Fitting a nanobody to chemosensory protein 3

Let us begin with a tyrosine. It sits on a helix of our target, chemosensory protein 3 from Neoptera, right beside an aspartate, and all three binding loops of our starting nanobody reach it. The structures and effects we will discuss are a model's predictions, plausible but never checked by experiment.

Here is the target: MKTFILICLSALVMVSSADKLDDLLNTDMEKLLADDAVRKQVVGCMTDELPCGDYQAYKDMLPDLIATNCGKCTPEQKKRYEEINKFVLEKYPNEYNAVVSKYRPKTE

And here is the starting binder: EVQLVESGGGLVQPGGSLRLSCAASGFDMDVFSMSWVRQAPGKGLEWVATIKPPFGSIDYVDSVKGRFTISRDNAKKSLYLQMNSLRAEDTAVYYCARHSFEEYEIDYRGQGTLVTVSS

This is the structural model for those sequences.
Amino acid sequence: MKTFILICLSALVMVSSADKLDDLLNTDMEKLLADDAVRKQVVGCMTDELPCGDYQAYKDMLPDLIATNCGKCTPEQKKRYEEINKFVLEKYPNEYNAVVSKYRPKTE
Amino acid sequence: EVQLVESGGGLVQPGGSLRLSCAASGFDMDVFSMSWVRQAPGKGLEWVATIKPPFGSIDYVDSVKGRFTISRDNAKKSLYLQMNSLRAEDTAVYYCARHSFEEYEIDYRGQGTLVTVSS
């Protein structure tokens, strides 16, 4: 009887994923990107130009989020994701395009 | 200007508790990795605990796991180290530190606060 282990693992994974996405989307991206050195390091990590170091959590989660365009998000999470994207595109368009072009499928 | 100011050190008996505080200014603490490091008399620096953005992932040196708790309050621009079940080997100057962007490197630390655990 080995099926109970799979059920327990599935439930744990679901709960953990939802909590981490909210934590990521609640990050104050304005503060993060306002520091020139932090911005360079995080963008370089995302584009594979710099080691991620202590910012590895962004590399672990952002690629899927960008590739699916928040496809697994709740409506509230999607709204916050879109607000973040609008801010980054308006203020840091080169950085936005570099990261998004790496992970988002071409849509045309 | 980046400044880090530690406080809360003192003399405590074995098994006692202390809470260290670190006031940060000149940067946004929540976008940097922050650590506590310590230096026992006549010894080198030893890493104690780190808290990382964005999730607040936390790591401790094995000798303090279960006894020490790192935390931060970004609204108060403060980093904390709650130290419980203190032992004589915890005697050290404790420093609050901000990480650089090179892995595991520190670019700023404060002047330190002395913790003495003595019976």

Residues are numbered sequentially along each chain, with no antibody numbering scheme, which makes that tyrosine the target's Tyr55. In the binder's first loop, CDR1, Val31 makes a backbone hydrogen bond to it, while Pro53 in CDR2 and Phe101 in CDR3 lie against it. Next door, the target's Asp54 takes a hydrogen bond from the binder's Ser33 and a salt bridge from its Lys52. Each mutant is made from the best binder so far, which we will call the working design, and is compared with it.

We start with Asp30Ala and Glu103Gly. The binder's Asp30 only grazes the target's Lys31, and its Glu103 rests on the target's Gly53. Carrying both replacements, the binder is predicted to bind less well than the working design. The model cannot place it reliably, so we have no contacts to explain the loss and cannot assign it to either change.

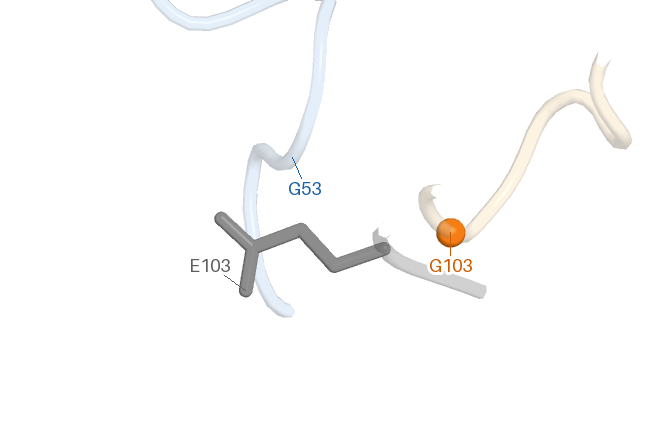
Glu103Gly near target Gly53, with the mutant laid onto the earlier pose; in close-ups the old side chain is gray, the new one orange and target residues blue. Dashes in these pictures mark polar contacts in a single prediction; the discussion ignores those that don't recur across predictions.

Next come Pro54Ile and Phe101Tyr. The proline touches the target's Ala57 and Tyr58, and the phenylalanine covers the target's Ala37, Val38, Gln41 and Tyr55. The computed affinity, set against the working design, comes out behind. No dependable pose emerges, and with two loops changed at once, the cause stays open.

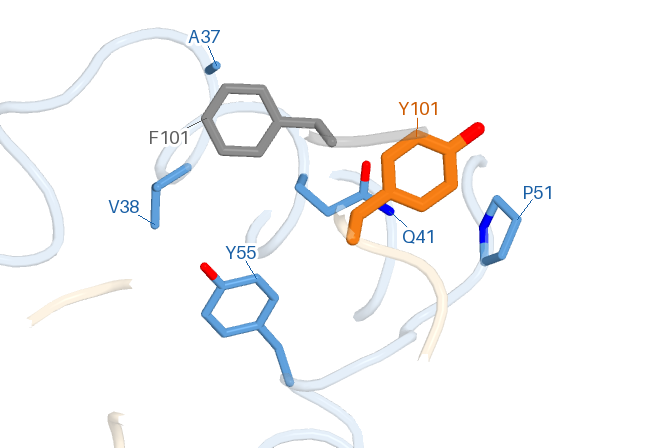
Phe101Tyr with target Ala37, Val38, Gln41, Pro51 and Tyr55.

Now take Phe101Leu alone, which trades the ring on that largely nonpolar patch for a branched side chain. Given this replacement, the model expects diminished binding. It offers no trustworthy geometry, but we may infer that being hydrophobic is not enough at this position.

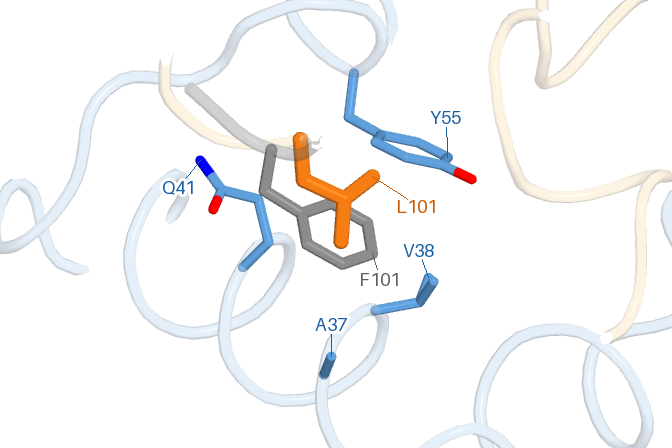
Phe101Leu with target Ala37, Val38, Gln41 and Tyr55.

Phe101Trp offers the same patch a larger ring system. Modelled binding by this mutant trails that of the working design. Its placement is uncertain too, so a poor fit for the bulky indole is only a guess.

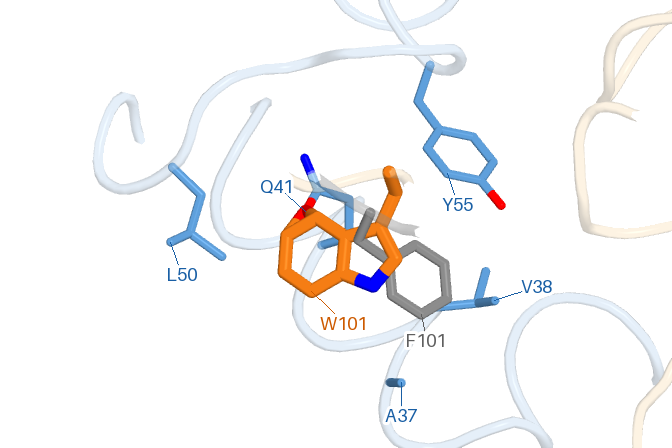
Phe101Trp with target Ala37, Val38, Gln41, Leu50 and Tyr55.

Let us move to CDR1 and Val31Phe. Besides its backbone bond, the valine touches the target's Lys31 and Leu32. Per the model, this replacement probably enhances recognition, and the mutant becomes the working design. The ring keeps those contacts and reaches the target's Val38, plausibly covering more nonpolar surface. CDR2 also gains packing against the target's Asp54, Tyr55 and Tyr58. In exchange, the binder's Asp28 leaves the target's Lys31, and the target's Asp54 loses its packing with binder Ser33 and its salt bridge with binder Lys52.

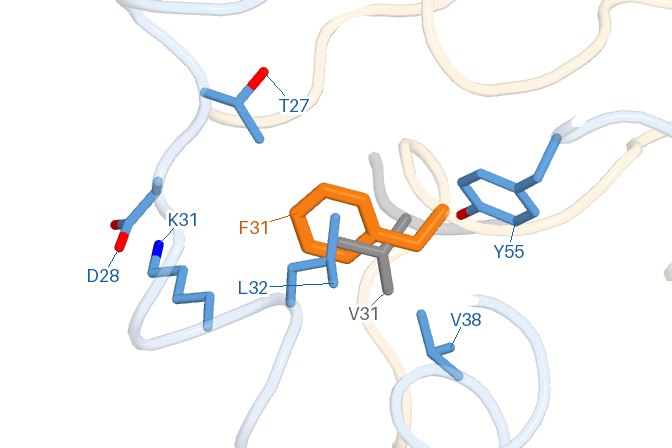
Val31Phe with target Thr27, Asp28, Lys31, Leu32, Val38 and Tyr55.

Ser100Leu changes a CDR3 residue that has no lasting contact with the target. Carrying it, the binder is predicted to be severely impaired relative to the working design. There is no reliable pose to tell us why. Perhaps leucine disturbs the loop that presents the neighboring Phe101.

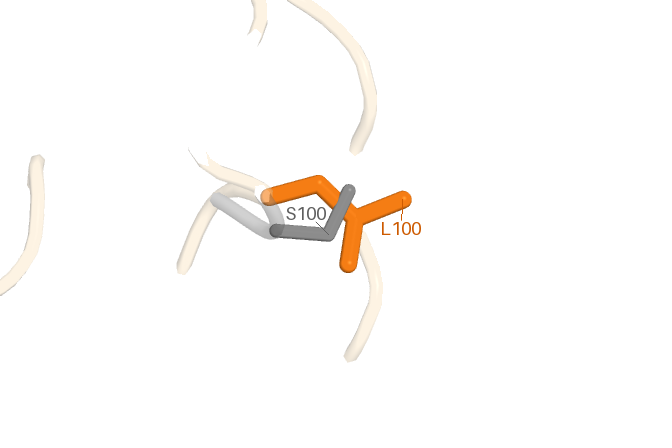
Ser100Leu, with no target residue close enough to be drawn.

Now consider Asp30Glu with Tyr104Gly. Neither original residue touches the target consistently in the working design. The predicted affinity of this mutant comes out ahead, and we carry both replacements forward. The binder's Glu30 forms a salt bridge with the target's Lys31, and the binder's Asp28 returns to that lysine. Glutamate's longer reach is a tempting explanation, but removing the tyrosine could also matter, and this mutant cannot separate the two.

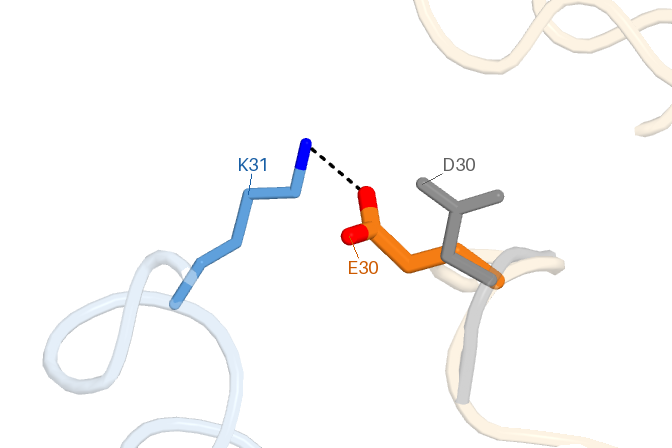
Asp30Glu with target Lys31.

Phe32Tyr adds a hydroxyl to a CDR1 ring that lies against the target's Asp35 and Val38. Given this replacement, the model expects improved binding, so it joins the working design. The tyrosine keeps that packing and hydrogen bonds to Asp35, in a target loop. A donor beside a carboxylate is the likely benefit. Elsewhere, the binder's Phe101 regains a contact with target Tyr55 that had lapsed along the way, while the binder's Glu30 loses its salt bridge.

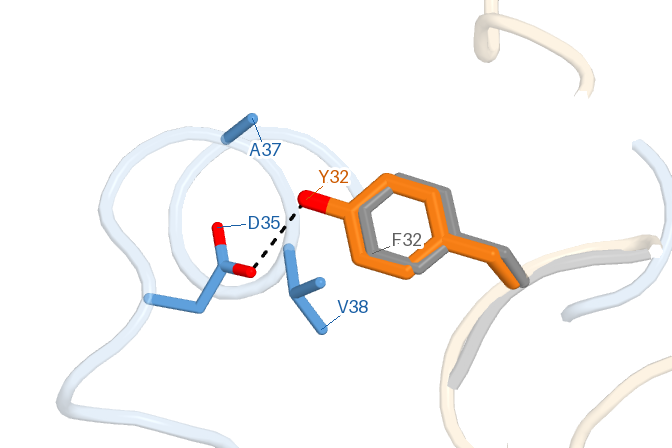
Phe32Tyr with target Asp35, Ala37 and Val38.

Our next mutant pairs Phe55Leu with Phe101Ile. The binder's Phe55, in CDR2, spans the target's Asp23, Leu24, Ala57, Tyr58 and Met61, while Phe101 occupies its usual patch. Computed binding falls far behind that of the working design. On the target, the leucine picks up Lys20 but loses Leu24, Tyr58 and Met61, and the isoleucine misses Tyr55. The binder's Lys52 also comes off target Asp54. Lost nonpolar packing is a likely cause, though we cannot apportion it.

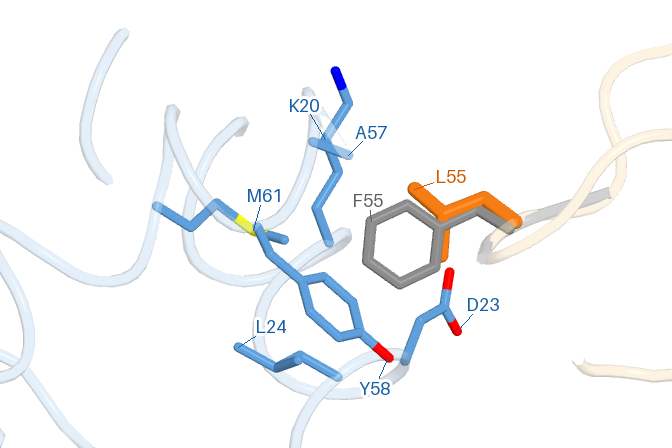
Phe55Leu with target Lys20, Asp23, Leu24, Ala57, Tyr58 and Met61.

Lys52Gly removes the CDR2 side chain that leans on the target's Asp54. Per the model, this probably impairs recognition. Glycine makes no stable contact, and the binder's Pro54 lets go of the target's Tyr55, Ala57 and Tyr58. The effect spreads beyond the replaced residue, which suggests that a flexible glycine loosens the loop.

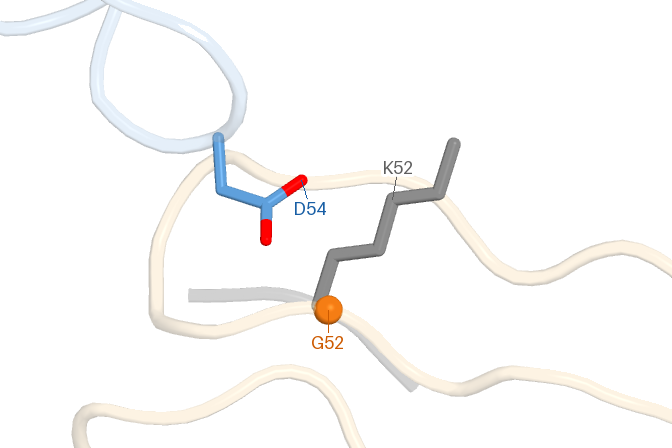
Lys52Gly with target Asp54.

Now we combine Phe31Trp and Phe101Leu. By this stage the binder's Phe31 touches the target's Thr27 as well as Lys31, Leu32 and Val38, and the binder's Phe101 shares that valine. Carrying the pair, the binder is expected to bind more weakly than the working design. Tryptophan keeps the old contacts, but leucine misses target Tyr55. The binder's Lys52 leaves target Asp54, and its Glu102 meets target Pro51. Leucine was unfavorable alone earlier, so we cannot conclude that tryptophan does harm.

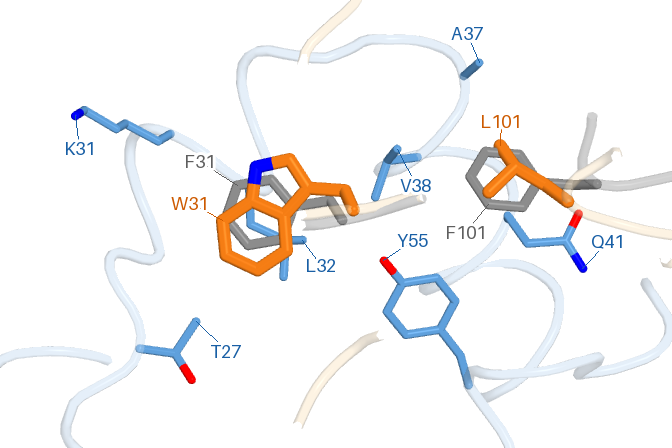
Phe31Trp and Phe101Leu with target Thr27, Lys31, Leu32, Ala37, Val38, Gln41 and Tyr55.

What about Phe101Val? A short, branched side chain replaces the ring on the target's Ala37, Val38, Gln41 and Tyr55. The predicted affinity comes out about even, and the working design keeps its phenylalanine. Valine gives up Tyr55 but holds the rest of the patch, so an aromatic ring seems dispensable here. The contacts do not explain why valine is tolerated when leucine, on the starting design, was not.

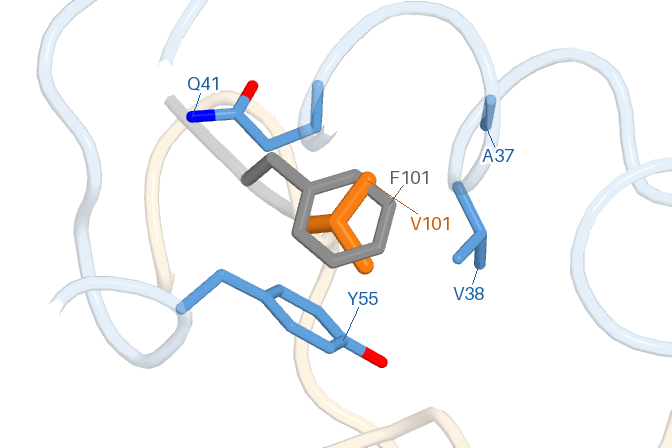
Phe101Val with target Ala37, Val38, Gln41 and Tyr55.

Phe31Val restores the original residue where the ring now meets the target's Thr27, Lys31, Leu32 and Val38. Given this replacement, the model expects greatly diminished binding. Valine itself loses only Thr27, but CDR2 sheds the packing that arrived with phenylalanine. The binder's Glu30 regains its salt bridge to target Lys31 while approaching the like charge of the target's Asp28. We can infer that the ring helps seat the neighboring loop as well as its own.

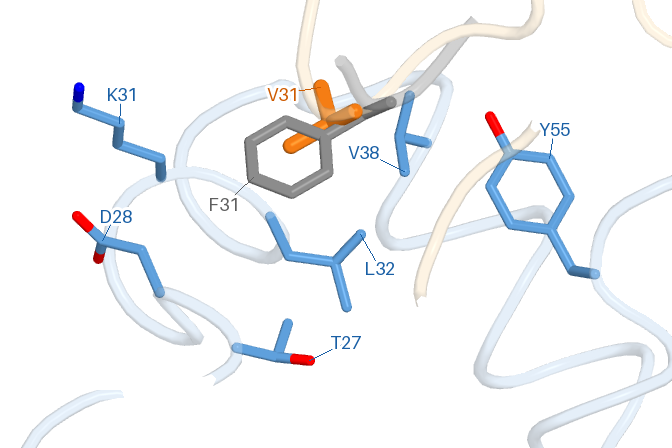
Phe31Val with target Thr27, Asp28, Lys31, Leu32, Val38 and Tyr55.

Back in CDR2, Lys52Gly is joined by Phe55Ile. The lysine rests on the target's Asp54, and the ring bridges the target helices bearing Leu24 and Met61. Modelled binding trails that of the working design by a wide margin. Glycine again makes no stable contact, and the binder's Pro54 again disengages. Isoleucine gains target Lys20 but misses Met61. Since Lys52Gly alone costs less, losing the ring probably adds to the damage.

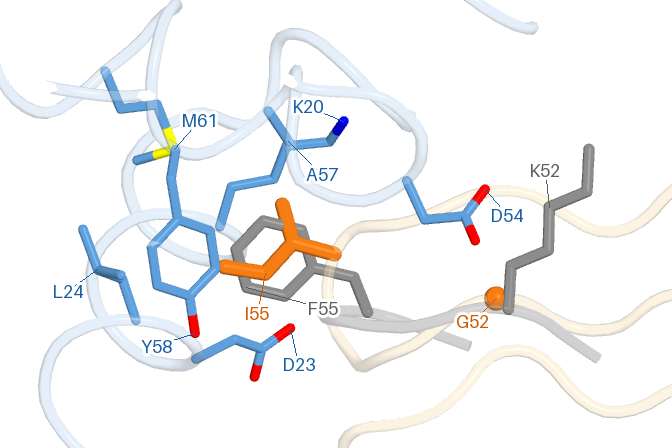
Phe55Ile and Lys52Gly with target Lys20, Asp23, Leu24, Asp54, Ala57, Tyr58 and Met61.

We return to Phe101Trp, now in the current working design, where the phenylalanine touches target Ala37, Val38, Gln41 and Tyr55. Per the model, it probably impairs recognition severely. This time we have a pose, in which tryptophan loses Ala37 and keeps the others. That modest change hardly explains so large a drop, though the indole may be too big to sit comfortably.

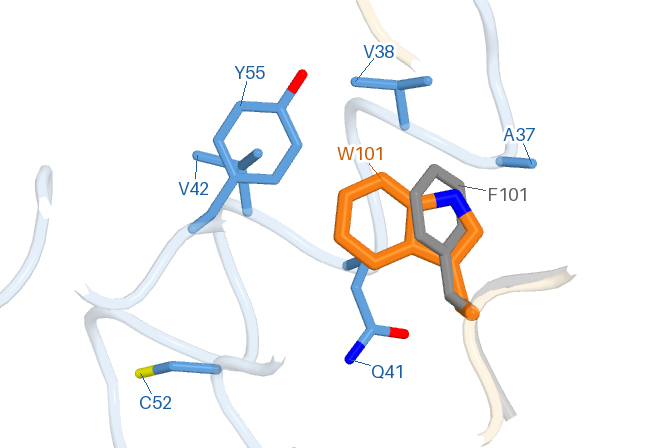
Phe101Trp with target Ala37, Val38, Gln41, Val42, Cys52 and Tyr55.

Phe31Ala leaves a methyl group where the ring meets target Thr27, Lys31, Leu32 and Val38. Carrying it, the binder is predicted to be weaker than the working design. Alanine keeps only Val38 and the backbone bond to target Tyr55, while the binder's Asp28 and Glu30 both form salt bridges with target Lys31. Those may partly offset the lost packing, which could be why alanine costs less than valine.

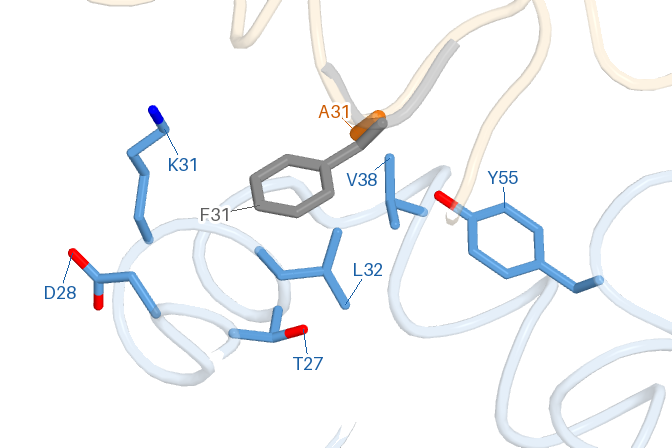
Phe31Ala with target Thr27, Asp28, Lys31, Leu32, Val38 and Tyr55.

Phe55Ile with Phe101Tyr alters both the ring near the target's Leu24 and Met61 and the ring near its Ala37 and Val38. The computed affinity, set against the working design, comes out far behind. The model finds no convincing arrangement, so we cannot trace the loss to particular contacts.

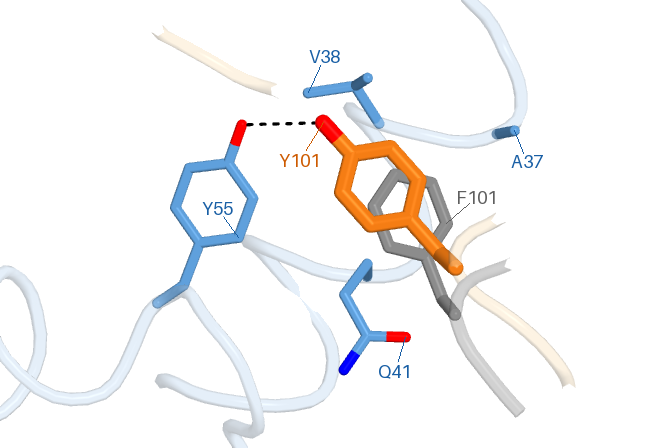
Phe101Tyr with target Ala37, Val38, Gln41 and Tyr55.

Phe101Ser puts a small polar side chain where the ring covers target Ala37, Val38, Gln41 and Tyr55. Given this replacement, the model expects much weaker binding. Serine merely brushes Ala37, Val38 and Gln41 and does not reach Tyr55. Compared with valine, it probably offers too little nonpolar surface.

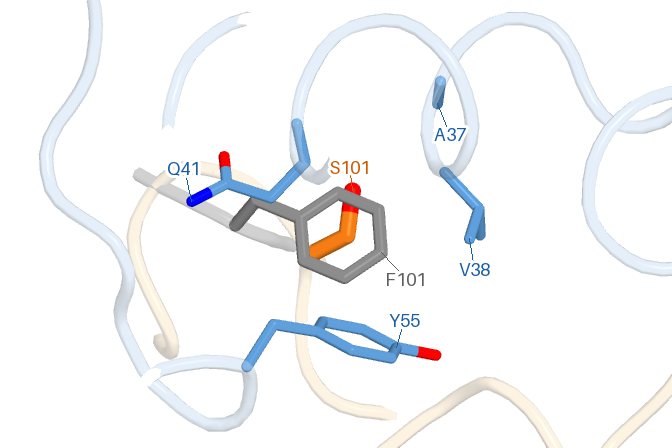
Phe101Ser with target Ala37, Val38, Gln41 and Tyr55.

Now take Phe101Tyr by itself, keeping the ring on that same patch and adding a hydroxyl. Predicted binding falls far short of the working design's. Tyrosine retains the target's Ala37 and Gln41 but loses its Val38 and Tyr55. The hydroxyl shows no hydrogen bond to the target, unlike the one at binder position 32, and may push the ring out of place.

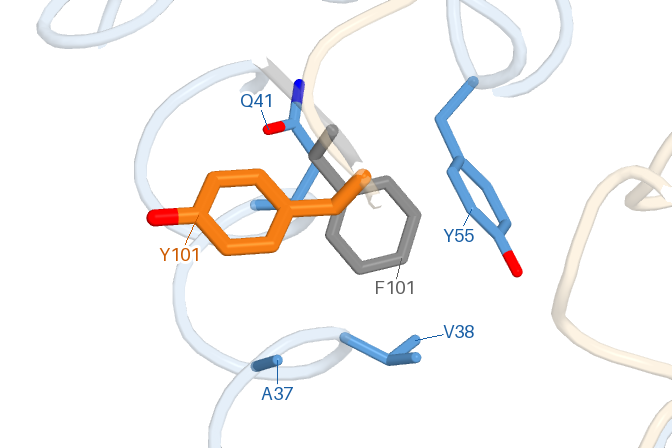
Phe101Tyr with target Ala37, Val38, Gln41 and Tyr55.

The best design overall therefore carries Asp30Glu, Val31Phe, Phe32Tyr and Tyr104Gly. It is predicted to bind far better than the starting nanobody, and the model is confident of its interface.

Here is its sequence: EVQLVESGGGLVQPGGSLRLSCAASGFDMEFYSMSWVRQAPGKGLEWVATIKPPFGSIDYVDSVKGRFTISRDNAKKSLYLQMNSLRAEDTAVYYCARHSFEEGEIDYRGQGTLVTVSS

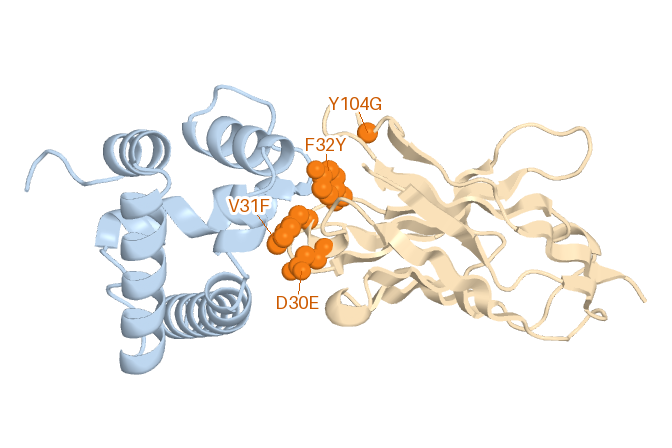
The whole final complex, with the target pale blue, the binder pale orange and the side chains that differ from the start as orange spheres.

So what does this target want from a binder? In CDR1, the predictions favor phenylalanine at position 31, spread across the target's Thr27, Lys31, Leu32 and Val38, and tyrosine at 32, hydrogen bonded to the target's Asp35. They favor the binder's Glu30 and Gly104 as a pair, with their separate contributions unknown.

In CDR2, they favor keeping Lys52 against the target's Asp54, which also bonds to binder Ser33, with the loop's prolines lying along that helix. Phenylalanine at binder position 55 appears suited to the surface formed by the target's Leu24, Tyr58 and Met61, although it is never replaced alone. In CDR3, position 101 calls for a nonpolar side chain of suitable shape over the target's Ala37, Val38 and Gln41, with phenylalanine and valine doing about equally well.

The predictions argue against small residues at binder position 31, glycine at 52, leucine at 100, and leucine, tryptophan, serine or tyrosine at 101. On the whole, they favor well-fitted nonpolar side chains on these helices, with a hydroxyl added where the target offers it a partner.